# Side-chain replacements in a minibinder against a YlxP-like protein

The target is a YlxP-like protein from Nitrospirota.

Target sequence: MSERGAMLGLCTVELFLPNGHSLKEKRQILHSLKDRLRKLNVSVAEVGDQDLWQKALLGIACVSNERAHVTSVLDQALNVIRGVPTLEVLQSRIELL

Starting minibinder: MLEEYLEELKELAKNKSKRAQILVDVLEEEYANIVANGDKEDKKRADMLEEFKKKLIEIYKKS

Folding the sequences together gives this model.
Amino acid sequence: MSERGAMLGLCTVELFLPNGHSLKEKRQILHSLKDRLRKLNVSVAEVGDQDLWQKALLGIACVSNERAHVTSVLDQALNVIRGVPTLEVLQSRIELL
Amino acid sequence: MLEEYLEELKELAKNKSKRAQILVDVLEEEYANIVANGDKEDKKRADMLEEFKKKLIEIYKKS
Repeated sequence: MSERGAMLGLCTVELFLPNGHSLKEKRQILHSLKDRLRKLNVSVAEVGDQDLWQKALLGIACVSNERAHVTSVLDQALNVIRGVPTLEVLQSRIELL
Repeated sequence: MLEEYLEELKELAKNKSKRAQILVDVLEEEYANIVANGDKEDKKRADMLEEFKKKLIEIYKKS
């Protein structure tokens, strides 16, 4: 356990759902994705574009006392997202705090 | 109790930055999931949640 405390990483991901037809459909897709992401020991939430059926903004956070672990886990999260055929990643950003 | 602390964190993050607001939203969602899914795995996630809260308070409370 580090005397500096934990490192907090935030990955912000802008998603496009090209075949989105409703908010209900979007929420089902994101619910499944968020469940998969939580298996990586990250915290995840939809943090923007909640009223748009073809767009979503996700916040993904990881806390760890190892910087390399934080970046590795957030990269894994992005790879999971990129593997979802119903989504397209428009932009992503990783910030270490 | 934790709901009350989340509201205080929302107030603390208000007008700070978009990043601060995003972090509080993520924390709130994590808390809701722990409450909804309580089981043996919750200790690990509860520990992570507590560290997340501590870090947010450290970053934003003294501004």

All structures and binding outcomes here are computed predictions, with no experimental measurements behind them.

## Helix 2 over target S43, L8 and L10

The first variant, E30M, replaces a binder glutamate that rests against target S43 and hydrogen-bonds to it. Compared with the starting design, it shows a predicted loss of affinity. The complex cannot be modelled reliably, so the loss of a polar contact is only a possible explanation.

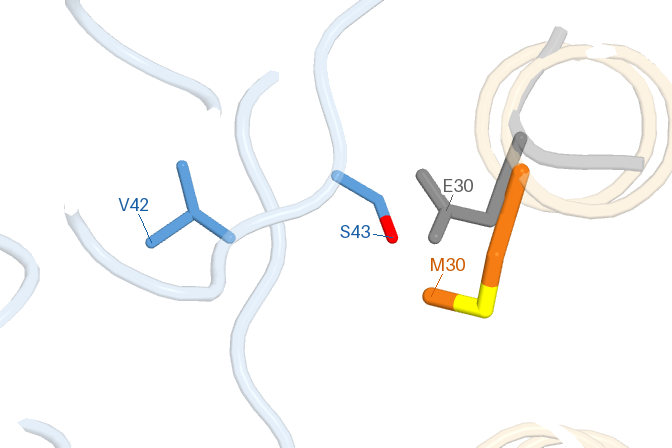
E30M near target V42 and S43, with the old side chain in gray, the new one in orange and target residues in blue. Only one of the repeated predictions is pictured each time, with dashes for its possible hydrogen bonds; a bond that most other predictions lack is treated as absent in the text.

E30Q exchanges the same glutamate for its neutral amide. Against the starting design, it is predicted to give a poorer binder. Q30 still touches target S43 but makes no hydrogen bond to it, and binder R19 leaves target L10. The site seems to favor the carboxylate itself, since a similar shape is not enough.

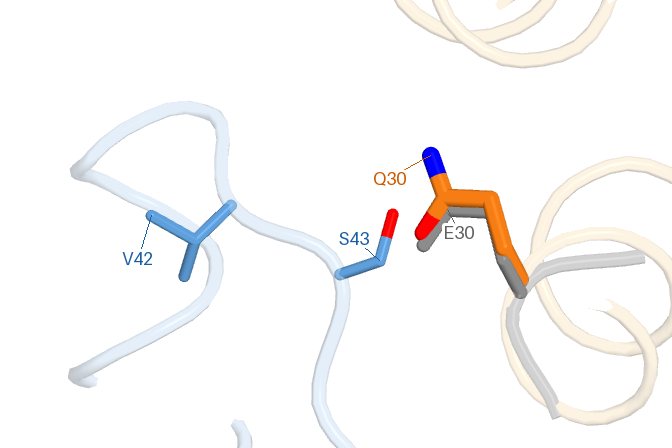
E30Q beside target V42 and S43.

L23A shortens a binder leucine that lies against target L8 and L10. With it in place, the binder is expected to underperform the starting design. A23 only grazes target L10 and L97, probably leaving this hydrophobic patch poorly covered.

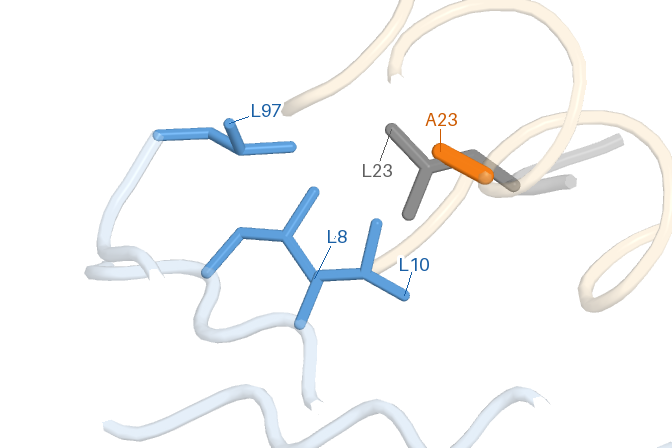
L23A with target L8, L10 and L97.

## The lysines of helix 3

K55R replaces a binder lysine that touches target A6 and L8 and hydrogen-bonds to the A6 backbone. Predicted affinity stays at about the starting level, and the replacement is not kept. R55 retains the contact with target L8 and bonds to the backbone of target L97 instead, apparently an even trade.

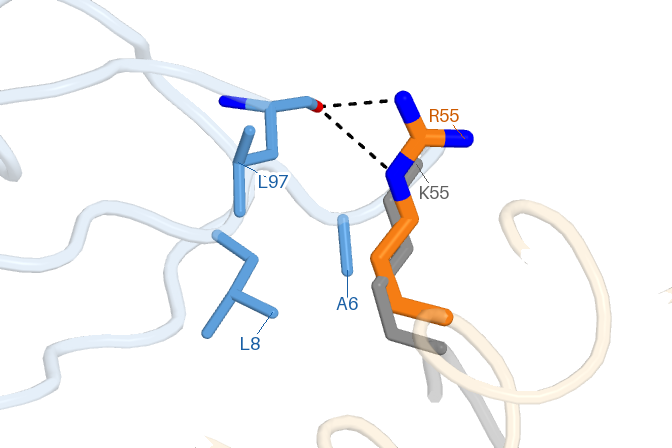
K55R with target A6, L8 and L97.

K44E reverses the charge of a binder residue that only brushes target N41. The variant shows essentially no change in computed affinity, so the starting design remains the best design so far. E44 makes no lasting target contact, which suggests that this position contributes little.

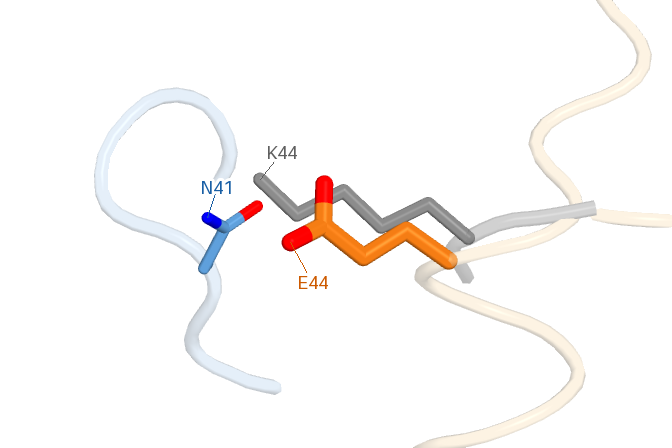
K44E near target N41.

## The salt bridges of helix 2

R19M replaces a binder arginine that lies across target L10 and L97 and forms a salt bridge with target E95. It is predicted to leave a weaker binder than the starting design. M19 touches target L10 and E95 but cannot pair charges, and binder I59 loses target L97. Nonpolar contact alone seems not to make up for the salt bridge.

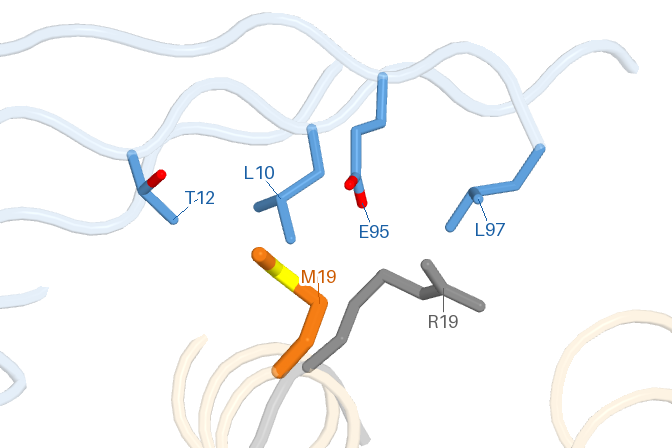
R19M with target L10, T12, E95 and L97.

R19Y puts an aromatic ring in place of the same arginine. In the prediction, this variant falls short of the starting design. No dependable binding arrangement emerges, although tyrosine, like methionine, lacks the charge to complement target E95.

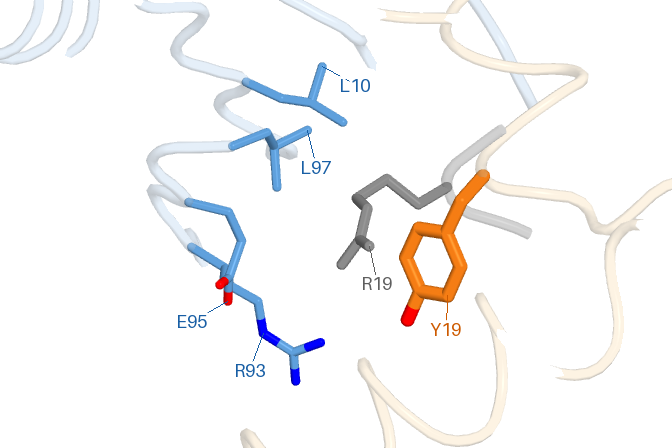
R19Y with target L10, R93, E95 and L97.

E29R reverses the charge of a binder glutamate that touches target A45 and forms salt bridges with target K34 and R38. Predicted affinity decreases relative to the starting design. The new contacts are uncertain, but repulsion from those basic target residues is a plausible cause.

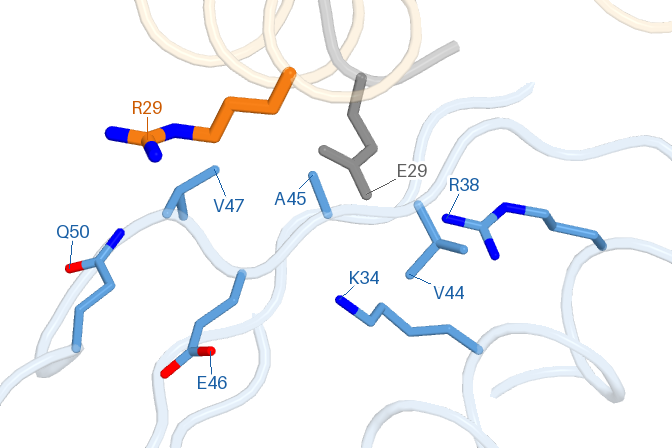
E29R among target residues including K34, R38, A45 and E46.

## Helix 1 and the middle of helix 3

Y5D replaces a tyrosine in binder helix 1 that has no persistent contact with the target. Compared with the starting design, the variant shows a predicted gain in affinity and becomes the best design so far. D5 also stays off the target, but binder I22 now reaches target T12, and binder V26 reaches target V44. The effect appears indirect, perhaps through a small adjustment of the helices.

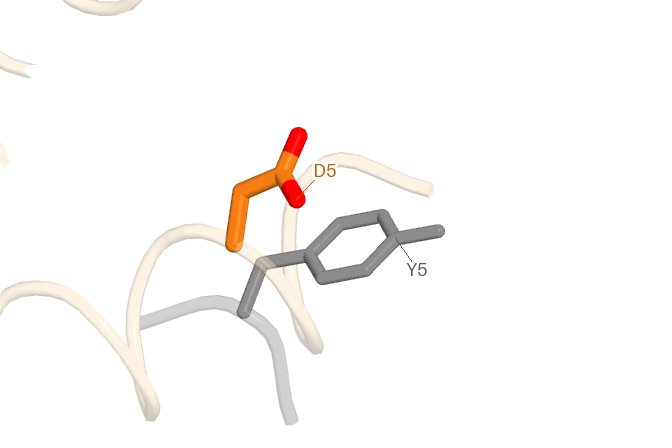
Y5D, with no target residue close enough to be drawn.

F52V, made with Y5D retained, shrinks a binder phenylalanine in helix 3 that spans target L8, S43 and A61. Against the best design so far, it is predicted to give a poorer binder. V52 reaches only target L8, and binder V26 loses target V44. Valine is probably too small to cover the surface under the ring.

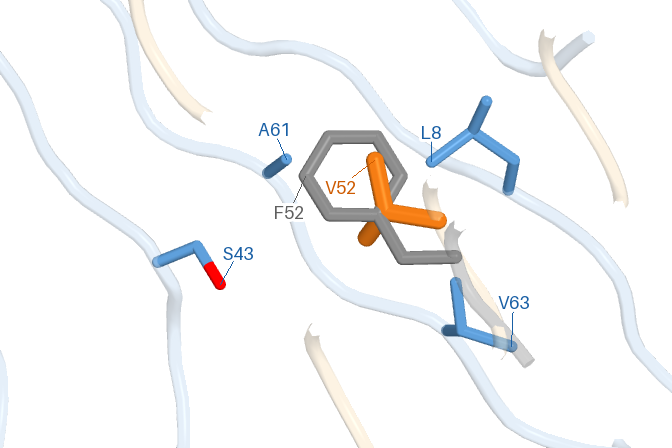
F52V with target L8, S43, A61 and V63.

## Helices 2 and 3 along target R38 to V47

E29Q neutralizes the binder glutamate that pairs with target K34 and R38 and touches target A45. With it in place, the binder is predicted to outperform the best design so far, and Y5D/E29Q is carried forward. Q29 gives up the salt bridges, stays against target A45 and hydrogen-bonds to the backbone of target E46. Binder D25, E30 and R45 gain contacts with target V47, V44 and R38, respectively. The backbone bond and closer fit may outweigh the lost charge pairs, without the repulsion an arginine would bring.

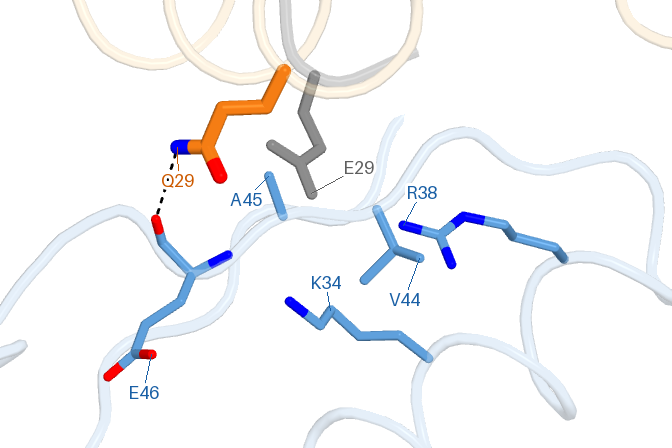
E29Q with target K34, R38, V44, A45 and E46.

E30M is now made on Y5D/E29Q. Here binder E30 touches target R38, S43 and V44, with a salt bridge to R38 and a hydrogen bond to the V44 backbone. Computed affinity decreases sharply from the best design so far. The binder shifts on the target, and M30 settles against target S43, A61, C62 and V63, while binder R19 and L23 lose target L10 and L8, respectively. The glutamate's polar bonds likely help hold helix 2 in register.

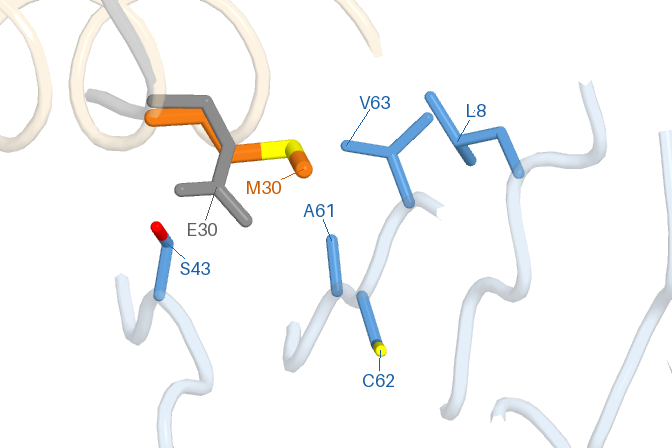
E30M with target L8, S43, A61, C62 and V63, the old binder superimposed on the new pose.

D25I puts a hydrophobic side chain in place of a binder aspartate that touches target V47. Compared with the best design so far, the variant shows a modelled loss of affinity. I25 contacts the same valine and adds no partner. Binder R19, E30 and M48 lose packing against target E95, V44 and N41, respectively, and binder E58 comes near the like-charged target E3. Whether these scattered changes cause the loss is unclear.

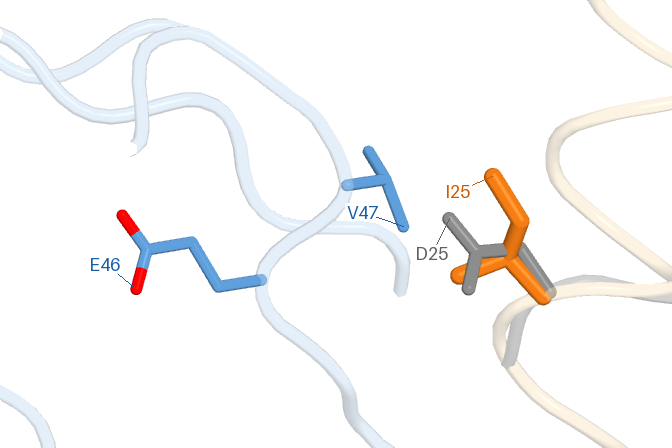
D25I beside target E46 and V47.

F52V, on Y5D/E29Q, removes the binder ring that covers target L8, S43 and A61. It is predicted to leave a far poorer binder than the best design so far. V52 touches target L8 and V63 but misses S43 and A61, and binder L23 loses target L8. As before, the position appears to need a large side chain.

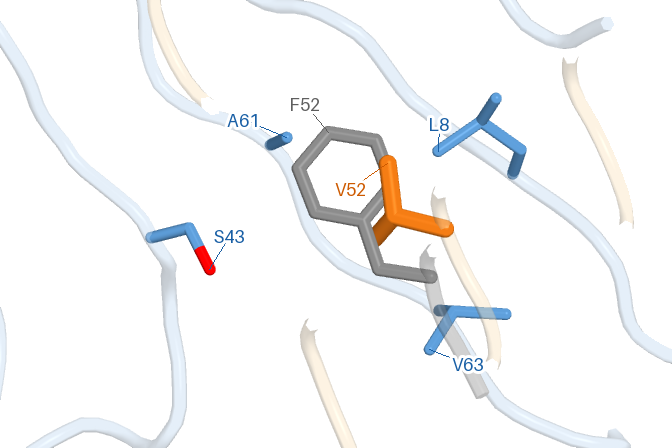
F52V among target L8, S43, A61 and V63.

N33D places a negative charge on a residue of binder helix 2 that only skims target R38. The variant is expected to outperform the best design so far, and Y5D/E29Q/N33D takes its place. D33 forms a salt bridge with target R38, with no other change in contacts. The gain probably comes from pairing with an arginine that lost an acidic partner through E29Q.

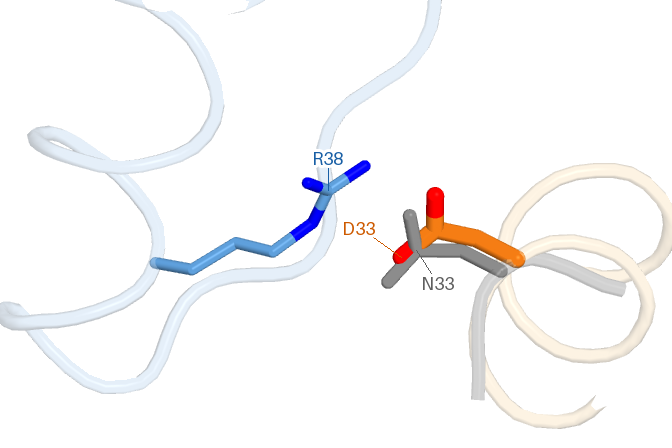
N33D beside target R38.

## Helix 2 near target L10 and V47

L23I changes the branching of the binder leucine that now sits against target L8, L10 and L97. Predicted affinity falls steeply from the best design so far. I23 keeps target L8 and L10 but not L97, and binder D25, M48 and K55 lose packing against target V47, V42 and A6, respectively. Branching nearer the backbone may unsettle the wider fit, so shape seems to matter as well as hydrophobicity.

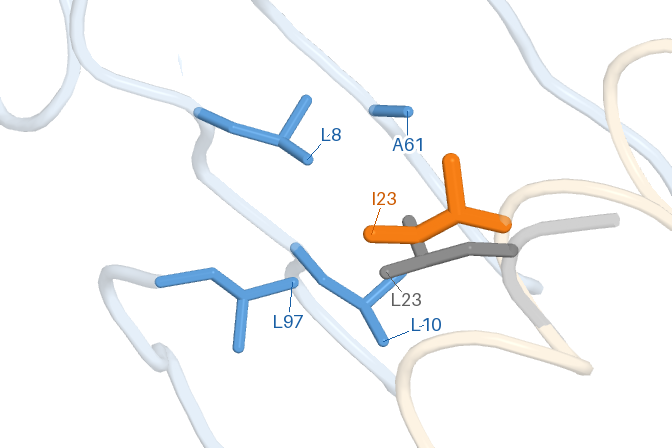
L23I with target L8, L10, A61 and L97.

D25I is made on Y5D/E29Q/N33D, where the binder aspartate still touches target V47. Compared with the best design so far, it shows a predicted loss of affinity. I25 keeps that contact and nothing else changes, so the contacts do not explain the result.

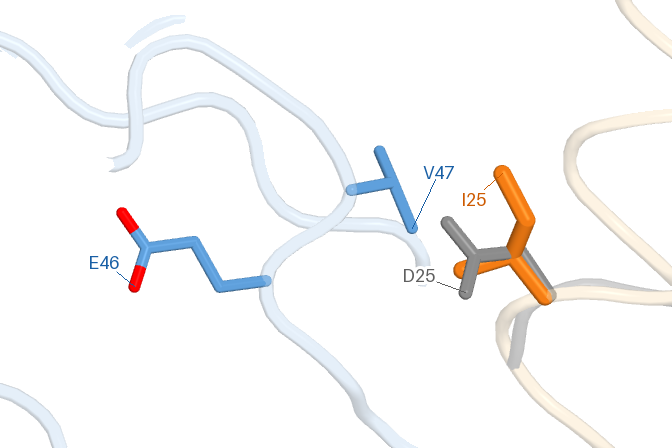
D25I near target E46 and V47.

L23A, on the same background, trims the binder leucine that meets target L8, L10 and L97. It is predicted to give a weaker binder than the best design so far. A23 retains only a glancing contact with target L10, which again suggests that leucine's reach and shape suit this patch.

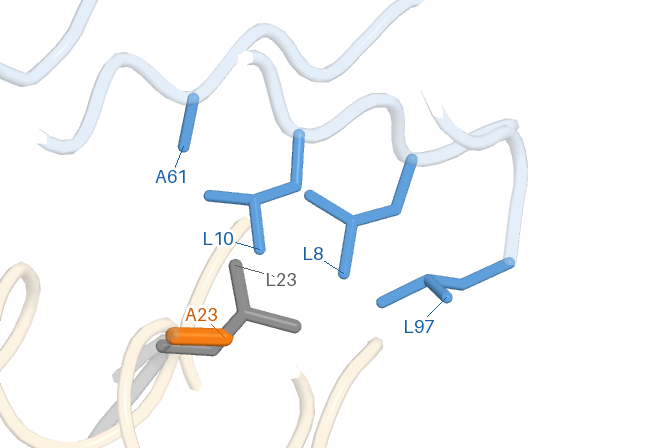
L23A among target L8, L10, A61 and L97.

## The whole interface

The best design overall is Y5D/E29Q/N33D. It is predicted to bind far better than the starting design, and its interface is modelled with confidence.

Final sequence: MLEEDLEELKELAKNKSKRAQILVDVLEQEYADIVANGDKEDKKRADMLEEFKKKLIEIYKKS

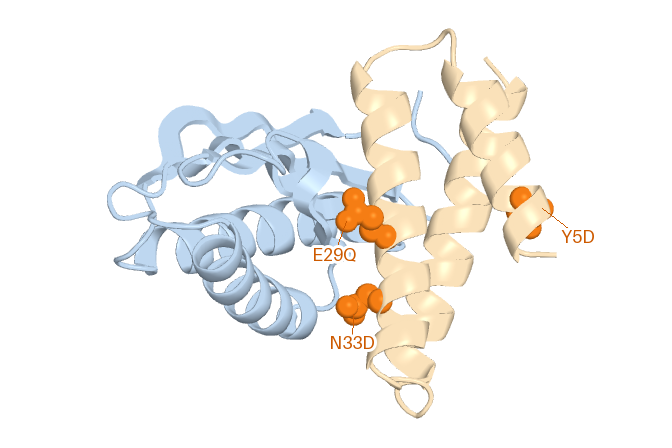
The final complex, with the target in pale blue, the binder in pale orange and the side chains of Y5D/E29Q/N33D as orange spheres.

The predictions favor a binder that lays helices 2 and 3 across the target's strands with well-fitted hydrophobic side chains. Leucine at binder position 23 covers target L8, L10 and L97, and phenylalanine at 52 spans target L8, S43 and A61. Binder I22 and V26 extend this surface, although neither is varied here.

Around that core, the predictions favor specific polar partners: binder R19 for target E95, E30 for target R38 and the V44 backbone, D33 for target R38, and a neutral Q29 for the backbone of target E46. Aspartate is also preferred to tyrosine at binder position 5 and to isoleucine at 25, for reasons that direct contacts leave open. K44E and K55R are tolerated.

The changes to avoid, by these predictions, are smaller or β-branched side chains at binder positions 23 and 52, loss of charge at 19 or 30, and arginine at 29.